A tryptophan sits in a loop beside two glutamate-rich helices of bacterial lactoylglutathione lyase, marking the site that this antibody Fv is modelled against.

Target sequence: MRIEHAAIWVKDLERMKEFYETYFGAKANDLYHNEKKDFKSYFLTFDSGCRLELMKKGGIDEAPSQNMTGWAHLAFSTGSKERVNELTETFKNDGFQVVSGPRVTGDGYYESVIEDWEGNLIEITV

Starting design: VH: QVQLVQSGAEVKKPGASVKVSCKASGYIFTDGAIHWVRQAPGQGLEWMGRIGPRNGTTKYAPRLQDRVTMTRDTSTSTVYMELSSLRSEDTAVYYCARIRFPIFNDKYASDYWGQGTTVTVSS VL: DVVMTQSPLSLPVTLGQPASISCKSSQSLLSSFGDNLLNWFQQRPGQSPRRLIYKASNRDSGVPDRFSGSGSGTDFTLKISRVEAEDVGVYYCMQLFHSPLTFGQGTRLEIK

Predicted complex (target, then binder):
């Protein structure tokens, strides 16, 4: 058993595709568009691991809240402390909010946490 | 298409402040901070700092950090650079630029520069 | 601060001849992702800077193929294979790996 993909609702599908392509090396498939349901999606693949599905549908407009139950973040492994540091600095230079780090957490992981364009939490780890 | 349009030329006296605006259109707050770079007459380019338009985070060149302030107004898609305690050596052309450096996928790597704003500091 | 040193600072060139500009960094610009974070800019008289080369060797869209960049780590070169009259201006290297961002002094290219 393995996770085949995770999915997130987004407000701006093309902008969020660009985000993952730019900073995490995502490769997108062709746009899927179901006109009757007002639904669009991309599947994003990475060097390894599960796929990420970006989804947009009319009527789904609320931003995420950090005080709600549910899935809290995605974590991306960069492979090294140096890459965590460099990617975190890139996010700072490009004006993203860095919520924490880079640092060693209490349970021994080296990571940063950022918000993407739509407020979703992303961990950047070794 | 991305355009960066800056405010007009300024003439200031020593000790005053100047505030230069940079209005972005066509694409803003998506992929990169707005950087400020200045060029004194006949001289090279000097990086002054940058501002992240989404949340207003800033980084300033250490040489200027006591005198420079960068802000933004998300409702007008405009960033501002304010330089205080002006001196004659602050006479320069001031540029805003959207400078990106994506780690992956070079199709998003484009830079865009404003037209420049001449600031003259004279007594 | 990372010091970027260009040579020559003045470069008179005969039309149709090659030109070469050196840029040396006081620290390595090679990232752990394998990119050299060094850009080249052209500033024509009275104009804003225009990026020519990014990540040391990649030509921007619309930049003529007579411009090329090379180098890695601390040593970088911009070459113009055959100088044209429109190439007159000042050329800058800029490093984007270390804070603060820093430029070379500039190389003034003139037709002799």
């Amino acid at each position: 058993m393995r996770i085949e993909h995770a999915a997130i609702w987004v407000k701006d599908l093309e902008r969020m595709k660009e985000f993952y392509e730019t900073y995490f090396g995502a490769k997108a498939n062709d746009l899927y568009h179901n006109e009757k349901k007002d639904f669009k999606s991309y599947f994003l693949t990475f060097d390894s691991g599960c796929r990420l599905e970006l989804m947009k549908k009319g009527g789904i407009d609320e931003a995420p809240s950090q005080n709600m139950t549910g899935w809290a973040h995605l974590a991306f492994s960069t492979g090294s402390k140096e890459r965590v540091n460099e990617l975190t600095e890139t996010f700072k230079n490009d004006g993203f909010q860095v919520v924490s780090g880079p640092r060693v957490t209490g349970d021994g992981y080296y990571e940063s946490v950022i918000e993407d364009w739509e407020g979703n939490l992303i961990e950047i780890t070794v | 298409q991305v355009q960066l349009v800056q405010s007009g030329a300024e003439v200031k006296k020593p000790g005053a402040s100047v505030k230069v605006s940079c209005k972005a259109s066509g694409y803003i707050f998506t992929d990169g901070a707005i950087h400020w770079v200045r060029q004194a007459p006949g001289q090279g380019l000097e990086w002054m700092g940058r501002i992240g338009p989404r949340n207003g985070t800033t980084k300033y060149a250490p040489r200027l950090q006591d005198r420079v302030t960068m802000t933004r107004d998300t409702s007008t898609s405009t960033v501002y650079m304010e330089l205080s305690s002006l001196r004659s050596e602050d006479t320069a052309v001031y540029y805003c630029a959207r400078i990106r450096f994506p780690i992956f996928n070079d199709k998003y790597a484009s830079d865009y520069w404003g037209q420049g704003t001449t600031v003259t500091v004279s007594s | 601060d990372v010091v970027m040193t260009q040579s020559p600072l003045s470069l008179p060139v005969t039309l149709g001849q090659p030109a070469s500009i050196s840029c040396k960094s006081s620290q390595s610009l090679l990232s752990s992702f394998g990119d050299n974070l060094l850009n080249w800019f052209q500033q024509r008289p009275g104009q804003s800077p225009r990026r020519l080369i990014y990540k040391a060797s990649n030509r921007d869209s619309g930049v003529p193929d007579r411009f090329s960049g090379s180098g890695s780590g601390t040593d970088f070169t911009l070459k113009i294979s055959r100088v044209e009259a429109e190439d007159v201006g000042v050329y800058y290297c800029m490093q984007l790996f270390h804070s603060p961002l820093t430029f070379g002094q500039g190389t003034r290219l003139e037709i002799k």

Antibody residues carry HC for the heavy chain or LC for the light chain, numbered sequentially along each; the others belong to the target. All structures and outcomes here are computed predictions, plausible but untested by experiment.

## Candidate 1

What happens when HC Ile28 to Thr is paired with HC Phe104 to Pro?

Predicted affinity is lower than at the start. In CDR-H3, HC Phe104 lies against target Thr22, Tyr23, Phe24 and Gly25, with a main-chain hydrogen bond to Thr22. Proline, lacking both an aromatic ring and an amide hydrogen, keeps only the Thr22 packing, and HC Ile103 leaves Leu87. These losses probably outweigh the closer contact of HC Thr28 with Arg15, though the swaps are not tested apart.

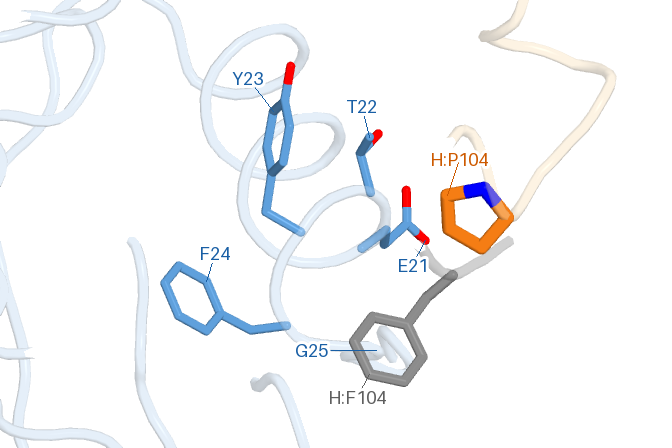
HC Phe104 to Pro, with the old side chain gray, the new one orange and target Glu21 through Gly25 blue. Each close-up shows one of several predicted models, with close polar atoms joined by dashes; only those that persist from model to model count as bonds in the text.

## Candidate 2

How does HC Tyr27 to Lys fare alongside LC Phe33 to Val?

The pair scores far below the start, and the antibody cannot be placed reliably on the target. LC Phe33 originally rests against Arg83, which valine may be too short to cover. HC Tyr27 has no lasting target contact but could support its own loop, so either swap may be responsible.

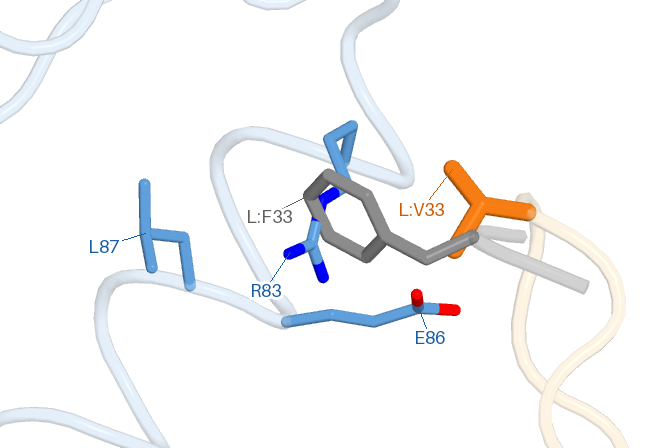
LC Phe33 to Val, beside target Arg83, Glu86 and Leu87.

## Candidate 3

Does the hydroxyl added by HC Phe104 to Tyr matter?

The swap is predicted to be tolerated, and the start remains the running best. Tyrosine keeps the main-chain bond to Thr22 and the packing from Thr22 through Gly25, suggesting that either ring suits this patch. HC Arg100 loses its salt bridge to Glu18 at no evident net cost.

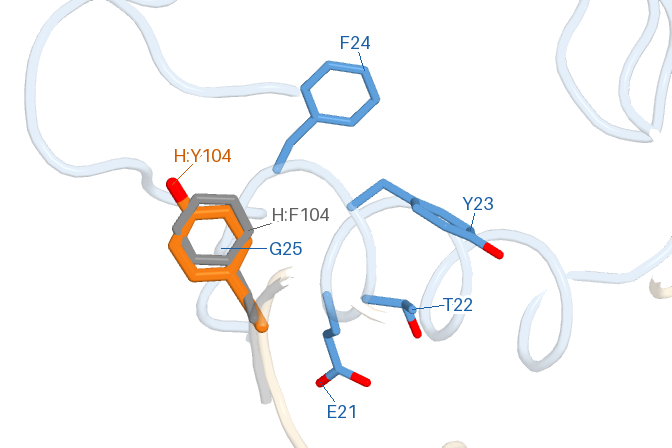
HC Phe104 to Tyr, with target Glu21 through Gly25.

## Candidate 4

What comes of combining HC Asn105 to Val, LC Ser31 to Lys and LC Phe97 to Lys?

Predicted binding is weaker. LC Lys31 presses on Glu86, which the serine only grazes, and hydrogen-bonds to Thr90, while LC Ser32 gains contact with Glu82. However, LC Lys97 gives up the phenylalanine's packing against Glu86, and HC Val105 stays marginal, like the asparagine. The lost ring is one possible cause among three swaps.

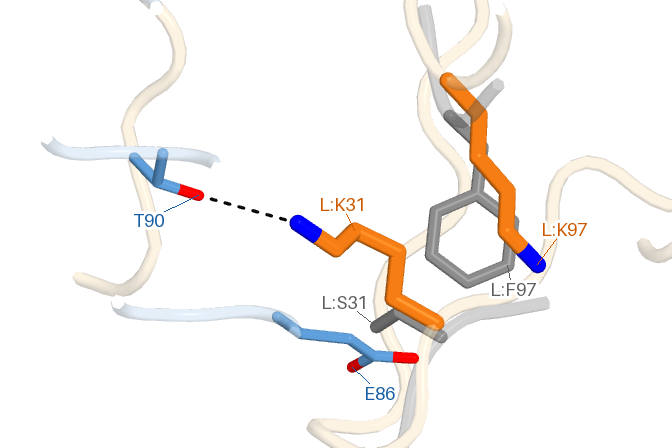
LC Ser31 to Lys and LC Phe97 to Lys, near target Glu86 and Thr90.

## Candidate 5

Where do HC Thr57 to Asp and LC Leu37 to Tyr leave the design?

It scores above the start and becomes the running best, carrying both swaps forward. HC position 57 trades a faint contact with Gly95 for one with Lys92, and neither residue at LC position 37 engages the target steadily here. The visible gain is a salt bridge from HC Lys59 to Glu89. The aspartate may help orient that nearby lysine, but neither swap can be credited alone.

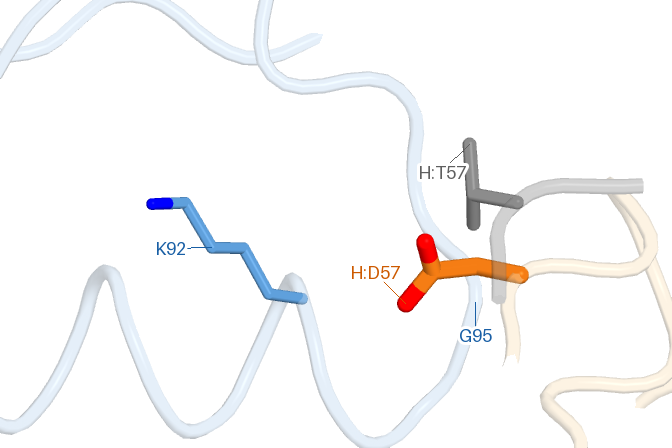
HC Thr57 to Asp, near target Lys92 and Gly95.

## Candidate 6

What is the effect of HC Arg50 to Tyr with HC Phe104 to Ile?

Predicted affinity is much lower than for the running best. HC Tyr50 reproduces the arginine's hydrogen bond and packing with Asn93, but without its charge. HC Ile104 keeps the main-chain bond yet covers only Tyr23 and Phe24, and HC Ile103 shifts from Leu87 to Thr22. Gains elsewhere, including a salt bridge from HC Arg100 to Asp94, do not compensate. Losing the flat ring, or a positive charge facing this acidic site, could account for the drop.

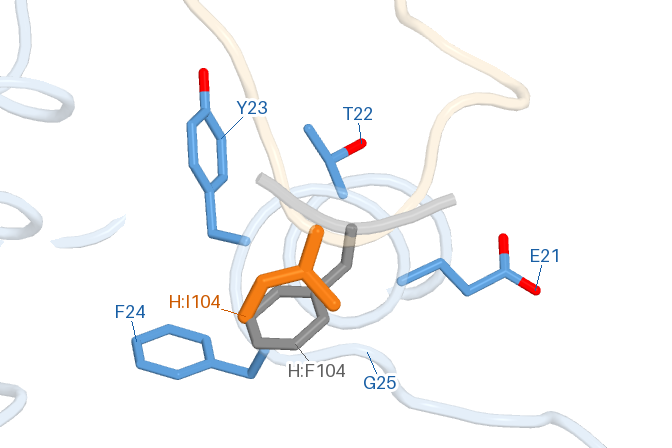
HC Phe104 to Ile, beside target Glu21 through Gly25.

## Candidate 7

How does the interface respond to HC Asn105 to Tyr?

This candidate is inferior by the score. Tyrosine lies against Glu21, which the asparagine merely brushes, and HC Arg100 gains a hydrogen bond to Tyr23. The contacts do not explain the decline.

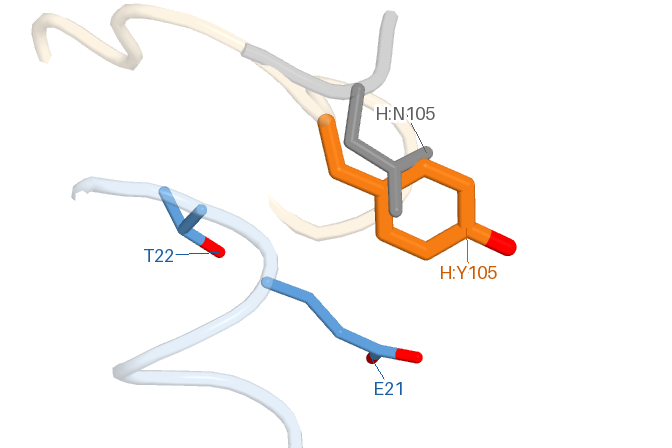
HC Asn105 to Tyr, with target Glu21 and Thr22.

## Candidate 8

What follows from HC Ile103 to Val plus LC Ser31 to Arg?

Predicted binding is about the same, and neither swap is kept. The shorter HC Val103 exchanges packing against Leu87 and Thr90 for Tyr23 and a main-chain bond to Thr22. LC Arg31 only skims Glu86 and Thr90. The heavy chain gains contacts at Asn93 and Asp94, while HC Arg54 loses its bond to Asp116 and HC Phe104 its Thr22 packing. Gains and losses appear to cancel.

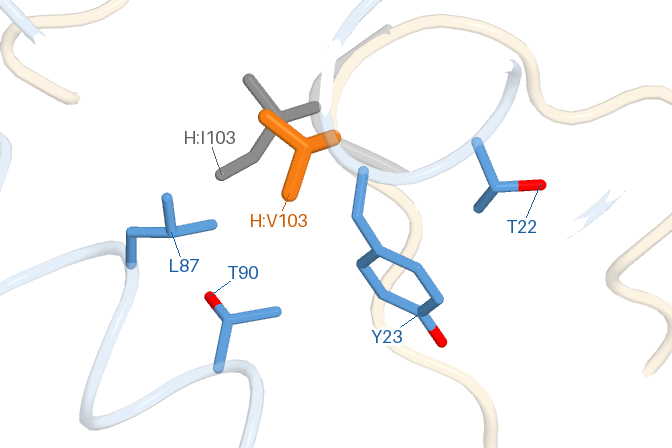
HC Ile103 to Val, among target Thr22, Tyr23, Leu87 and Thr90.

## Candidate 9

What does HC Pro102 to Ser do on its own?

It is predicted to be damaging. Both residues make only glancing contact with Thr22, so the interface offers no clear reason. Serine may give up proline's restraint on the loop without adding any packing in return.

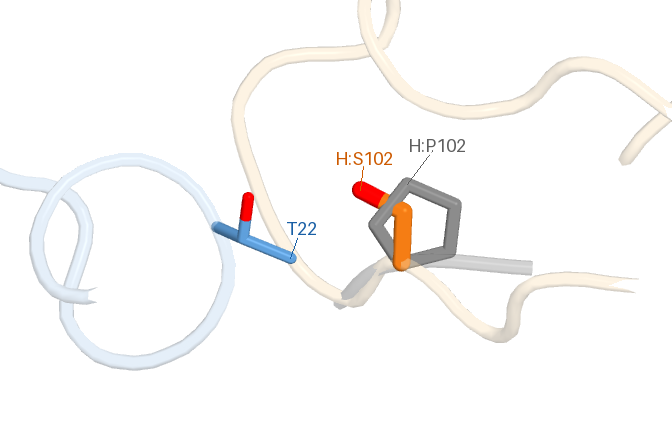
HC Pro102 to Ser, next to target Thr22.

## Candidate 10

Does HC Arg54 to Lys, one basic residue for another, make a difference?

Predicted affinity is essentially unchanged, and the arginine stays. It hydrogen-bonds to the Asp116 backbone and leans on Trp117, whereas lysine bonds to the Trp117 backbone instead. Either long hydrogen-bond donor seems able to serve this target loop.

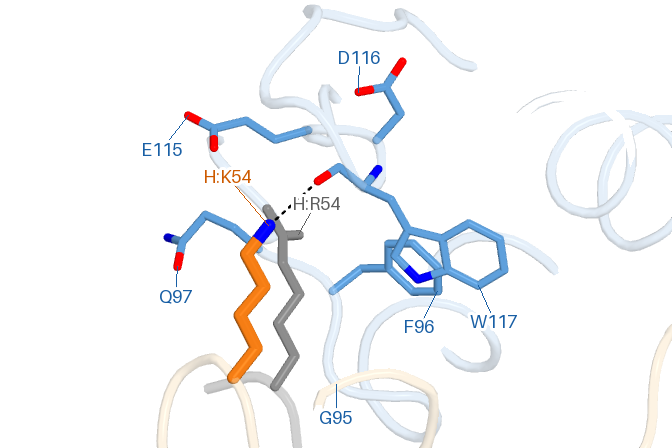
HC Arg54 to Lys, with target Gly95 through Gln97 and Glu115 through Trp117.

## Candidate 11

What does one methyl group, from HC Gly52 to Ala, change?

Predicted binding is stronger, and the alanine joins the running best. Glycine just reaches Gly95, while alanine lightly touches Asn93, Asp94 and Gly95, and HC Arg54 now settles against Gly95. The methyl may fill a small gap or steady CDR-H2 where the target helix ends.

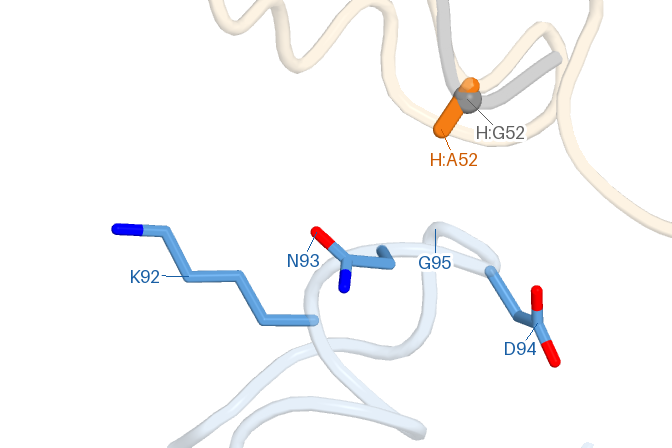
HC Gly52 to Ala, facing target Lys92 through Gly95.

## Candidate 12

How does LC Ser32 to Gln compare with the running best?

It scores below. Glutamine retains the backbone hydrogen bonds with Arg83 and Glu86 and the packing against Glu82 and Arg83, but replaces serine's additional hydrogen bond to Glu86 with simple packing. That trade may be unfavorable when nothing else changes to offset it.

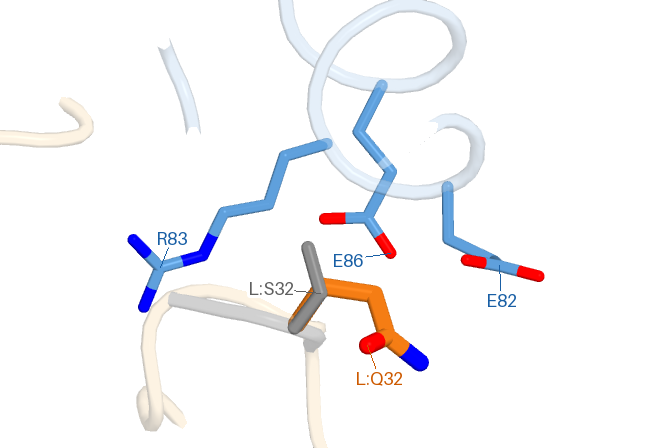
LC Ser32 to Gln, beside target Glu82, Arg83 and Glu86.

## Candidate 13

How does HC Phe104 to Tyr behave in the present running best?

The two score about level, and phenylalanine is retained. As in candidate 3, tyrosine preserves the Thr22 main-chain bond and the packing from Thr22 through Gly25. The hydroxyl appears neutral in both backgrounds.

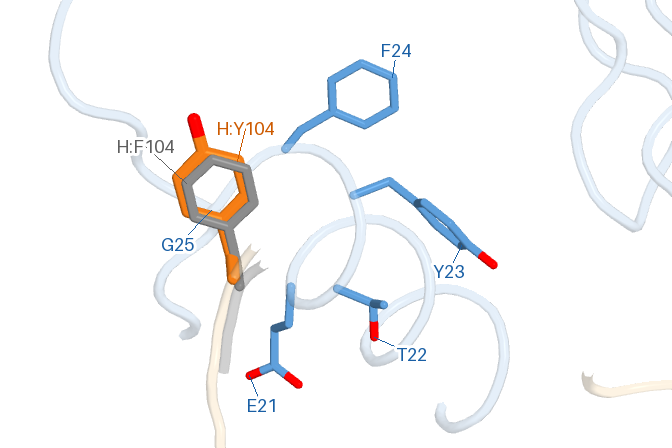
HC Phe104 to Tyr, alongside target Glu21 through Gly25.

## Candidate 14

What results from HC Pro102 to Gln, LC Ser31 to Arg and LC Ser32 to Tyr together?

The combination is superior by the score, and all three swaps enter the running best. HC Gln102 turns a faint Thr22 contact into real packing, and LC Arg31 does likewise at Glu86, whose charge it complements. LC Tyr32 keeps the backbone bonds and Glu82 contact but loses serine's Arg83 packing and extra Glu86 bond, so that bond is dispensable here.

Elsewhere, HC Arg100 gains a salt bridge to Asp94, HC Arg54 moves from Trp117 to Phe96, HC Ile103 moves from Thr90 to Glu86, and HC Arg50 stops packing against Asn93. The benefit may lie in this wider resettling and cannot be assigned to one swap.

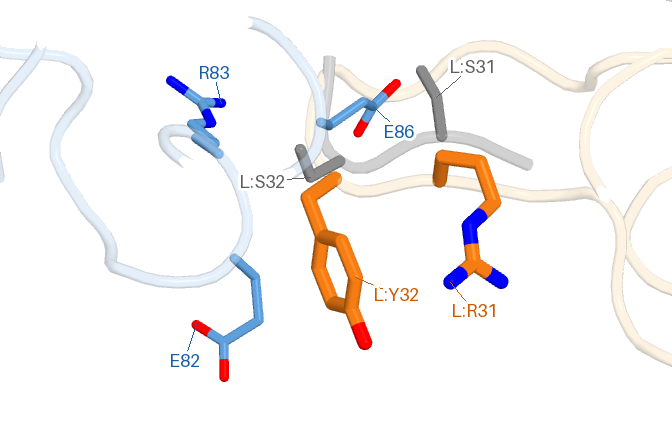
LC Ser32 to Tyr and LC Ser31 to Arg, with target Glu82, Arg83 and Glu86.

## Candidate 15

What about HC Ile28 to Thr, HC Arg100 to Leu and HC Gln102 to Pro?

Predicted binding is far weaker, and no dependable arrangement of the complex emerges. In the running best, HC Ile28 meets Arg15, HC Arg100 pairs with Asp94 and HC Gln102 rests on Thr22. Leucine cannot form a salt bridge, which makes it a reasonable suspect, but all three contacting residues change at once.

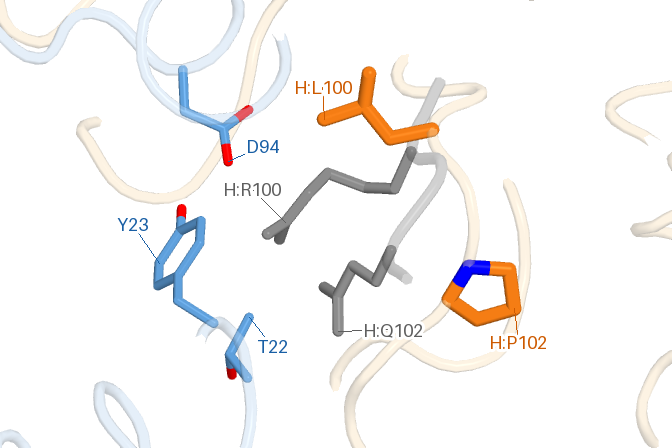
HC Arg100 to Leu and HC Gln102 to Pro, overlaid on the earlier design's pose near target Thr22, Tyr23 and Asp94.

## Candidate 16

How do HC Asp31 to Thr, HC Asn55 to Arg and HC Arg100 to Tyr perform?

Together they are predicted to be severely damaging. HC Thr31 escapes the like charge of Glu18 and meets Trp117, but forfeits a salt bridge to Arg15. HC Arg55 trades the asparagine's hold on Gly95 for Gln97 packing and a Glu115 salt bridge. HC Tyr100 hydrogen-bonds to Glu18 and touches Asp94 without pairing with its charge. HC Arg50 also loses its Asn93 bond, and HC Arg54 leaves Gly95 and Phe96. The new contacts seem a poor substitute for the old network.

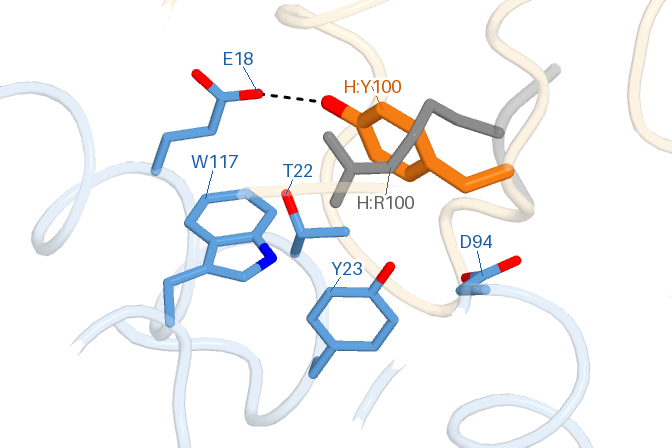
HC Arg100 to Tyr, with the old binder overlaid on the new pose near target Glu18, Thr22, Tyr23, Asp94 and Trp117.

## Candidate 17

What happens with HC Ala52 to Asn and HC Gln102 to Arg?

This candidate scores far below the running best, and its placement on the target is too uncertain to read contacts from. Asparagine may crowd the space by Asn93, Asp94 and Gly95 that alanine occupies, or arginine may fit poorly where glutamine meets Thr22.

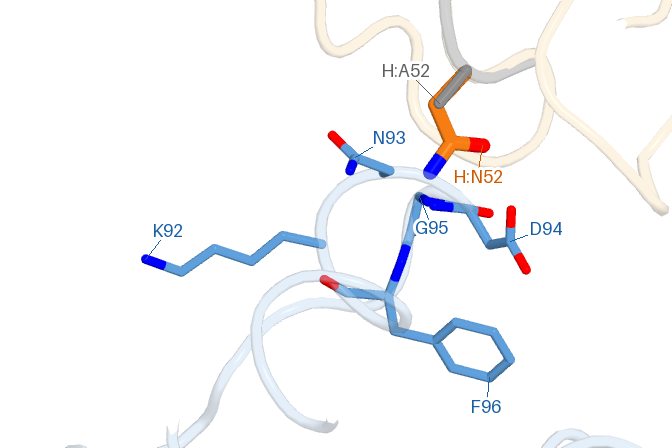
HC Ala52 to Asn, overlaid on the earlier design's pose beside target Lys92 through Phe96.

## What the target wants

Candidate 14 is the best overall, scoring far above the start with a confidently modelled interface. It carries HC Gly52 to Ala, HC Thr57 to Asp, HC Pro102 to Gln, LC Ser31 to Arg, LC Ser32 to Tyr and LC Leu37 to Tyr.

Final design: VH: QVQLVQSGAEVKKPGASVKVSCKASGYIFTDGAIHWVRQAPGQGLEWMGRIAPRNGDTKYAPRLQDRVTMTRDTSTSTVYMELSSLRSEDTAVYYCARIRFQIFNDKYASDYWGQGTTVTVSS VL: DVVMTQSPLSLPVTLGQPASISCKSSQSLLRYFGDNYLNWFQQRPGQSPRRLIYKASNRDSGVPDRFSGSGSGTDFTLKISRVEAEDVGVYYCMQLFHSPLTFGQGTRLEIK

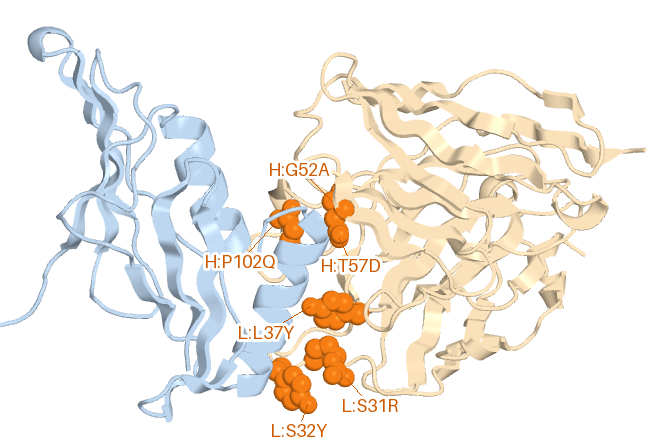
The final complex, with the target pale blue, the binder pale orange and side chains that differ from the start as orange spheres.

The predictions favor a hydrophobic CDR-H3 tip spanning both helices: phenylalanine or tyrosine at HC position 104 over Thr22 through Gly25, and an aliphatic residue such as HC Ile103 near Leu87. On the light chain, they favor aromatic LC Tyr32, LC Phe33 and LC Tyr37 around Glu82, Arg83 and Glu86, joined by LC Arg31, although none of these is tested alone. In the final model, LC Tyr37 hydrogen-bonds to Glu86.

Around this core, they favor matched charges, with HC Arg100 at Asp94, HC Lys59 at Glu89 and HC Asp31 at Arg15. The stretch from Asn93 through Phe96 is best met by a small HC Ala52, hydrogen bonds from HC Arg50 and HC Asn55, and arginine or lysine at HC position 54.

The predictions disfavor tyrosine at HC position 105, serine at HC position 102 and glutamine at LC position 32. Every combination that removes HC Arg100 or the ring of an interface phenylalanine also scores lower, so these features are best preserved even when a replacement offers new contacts.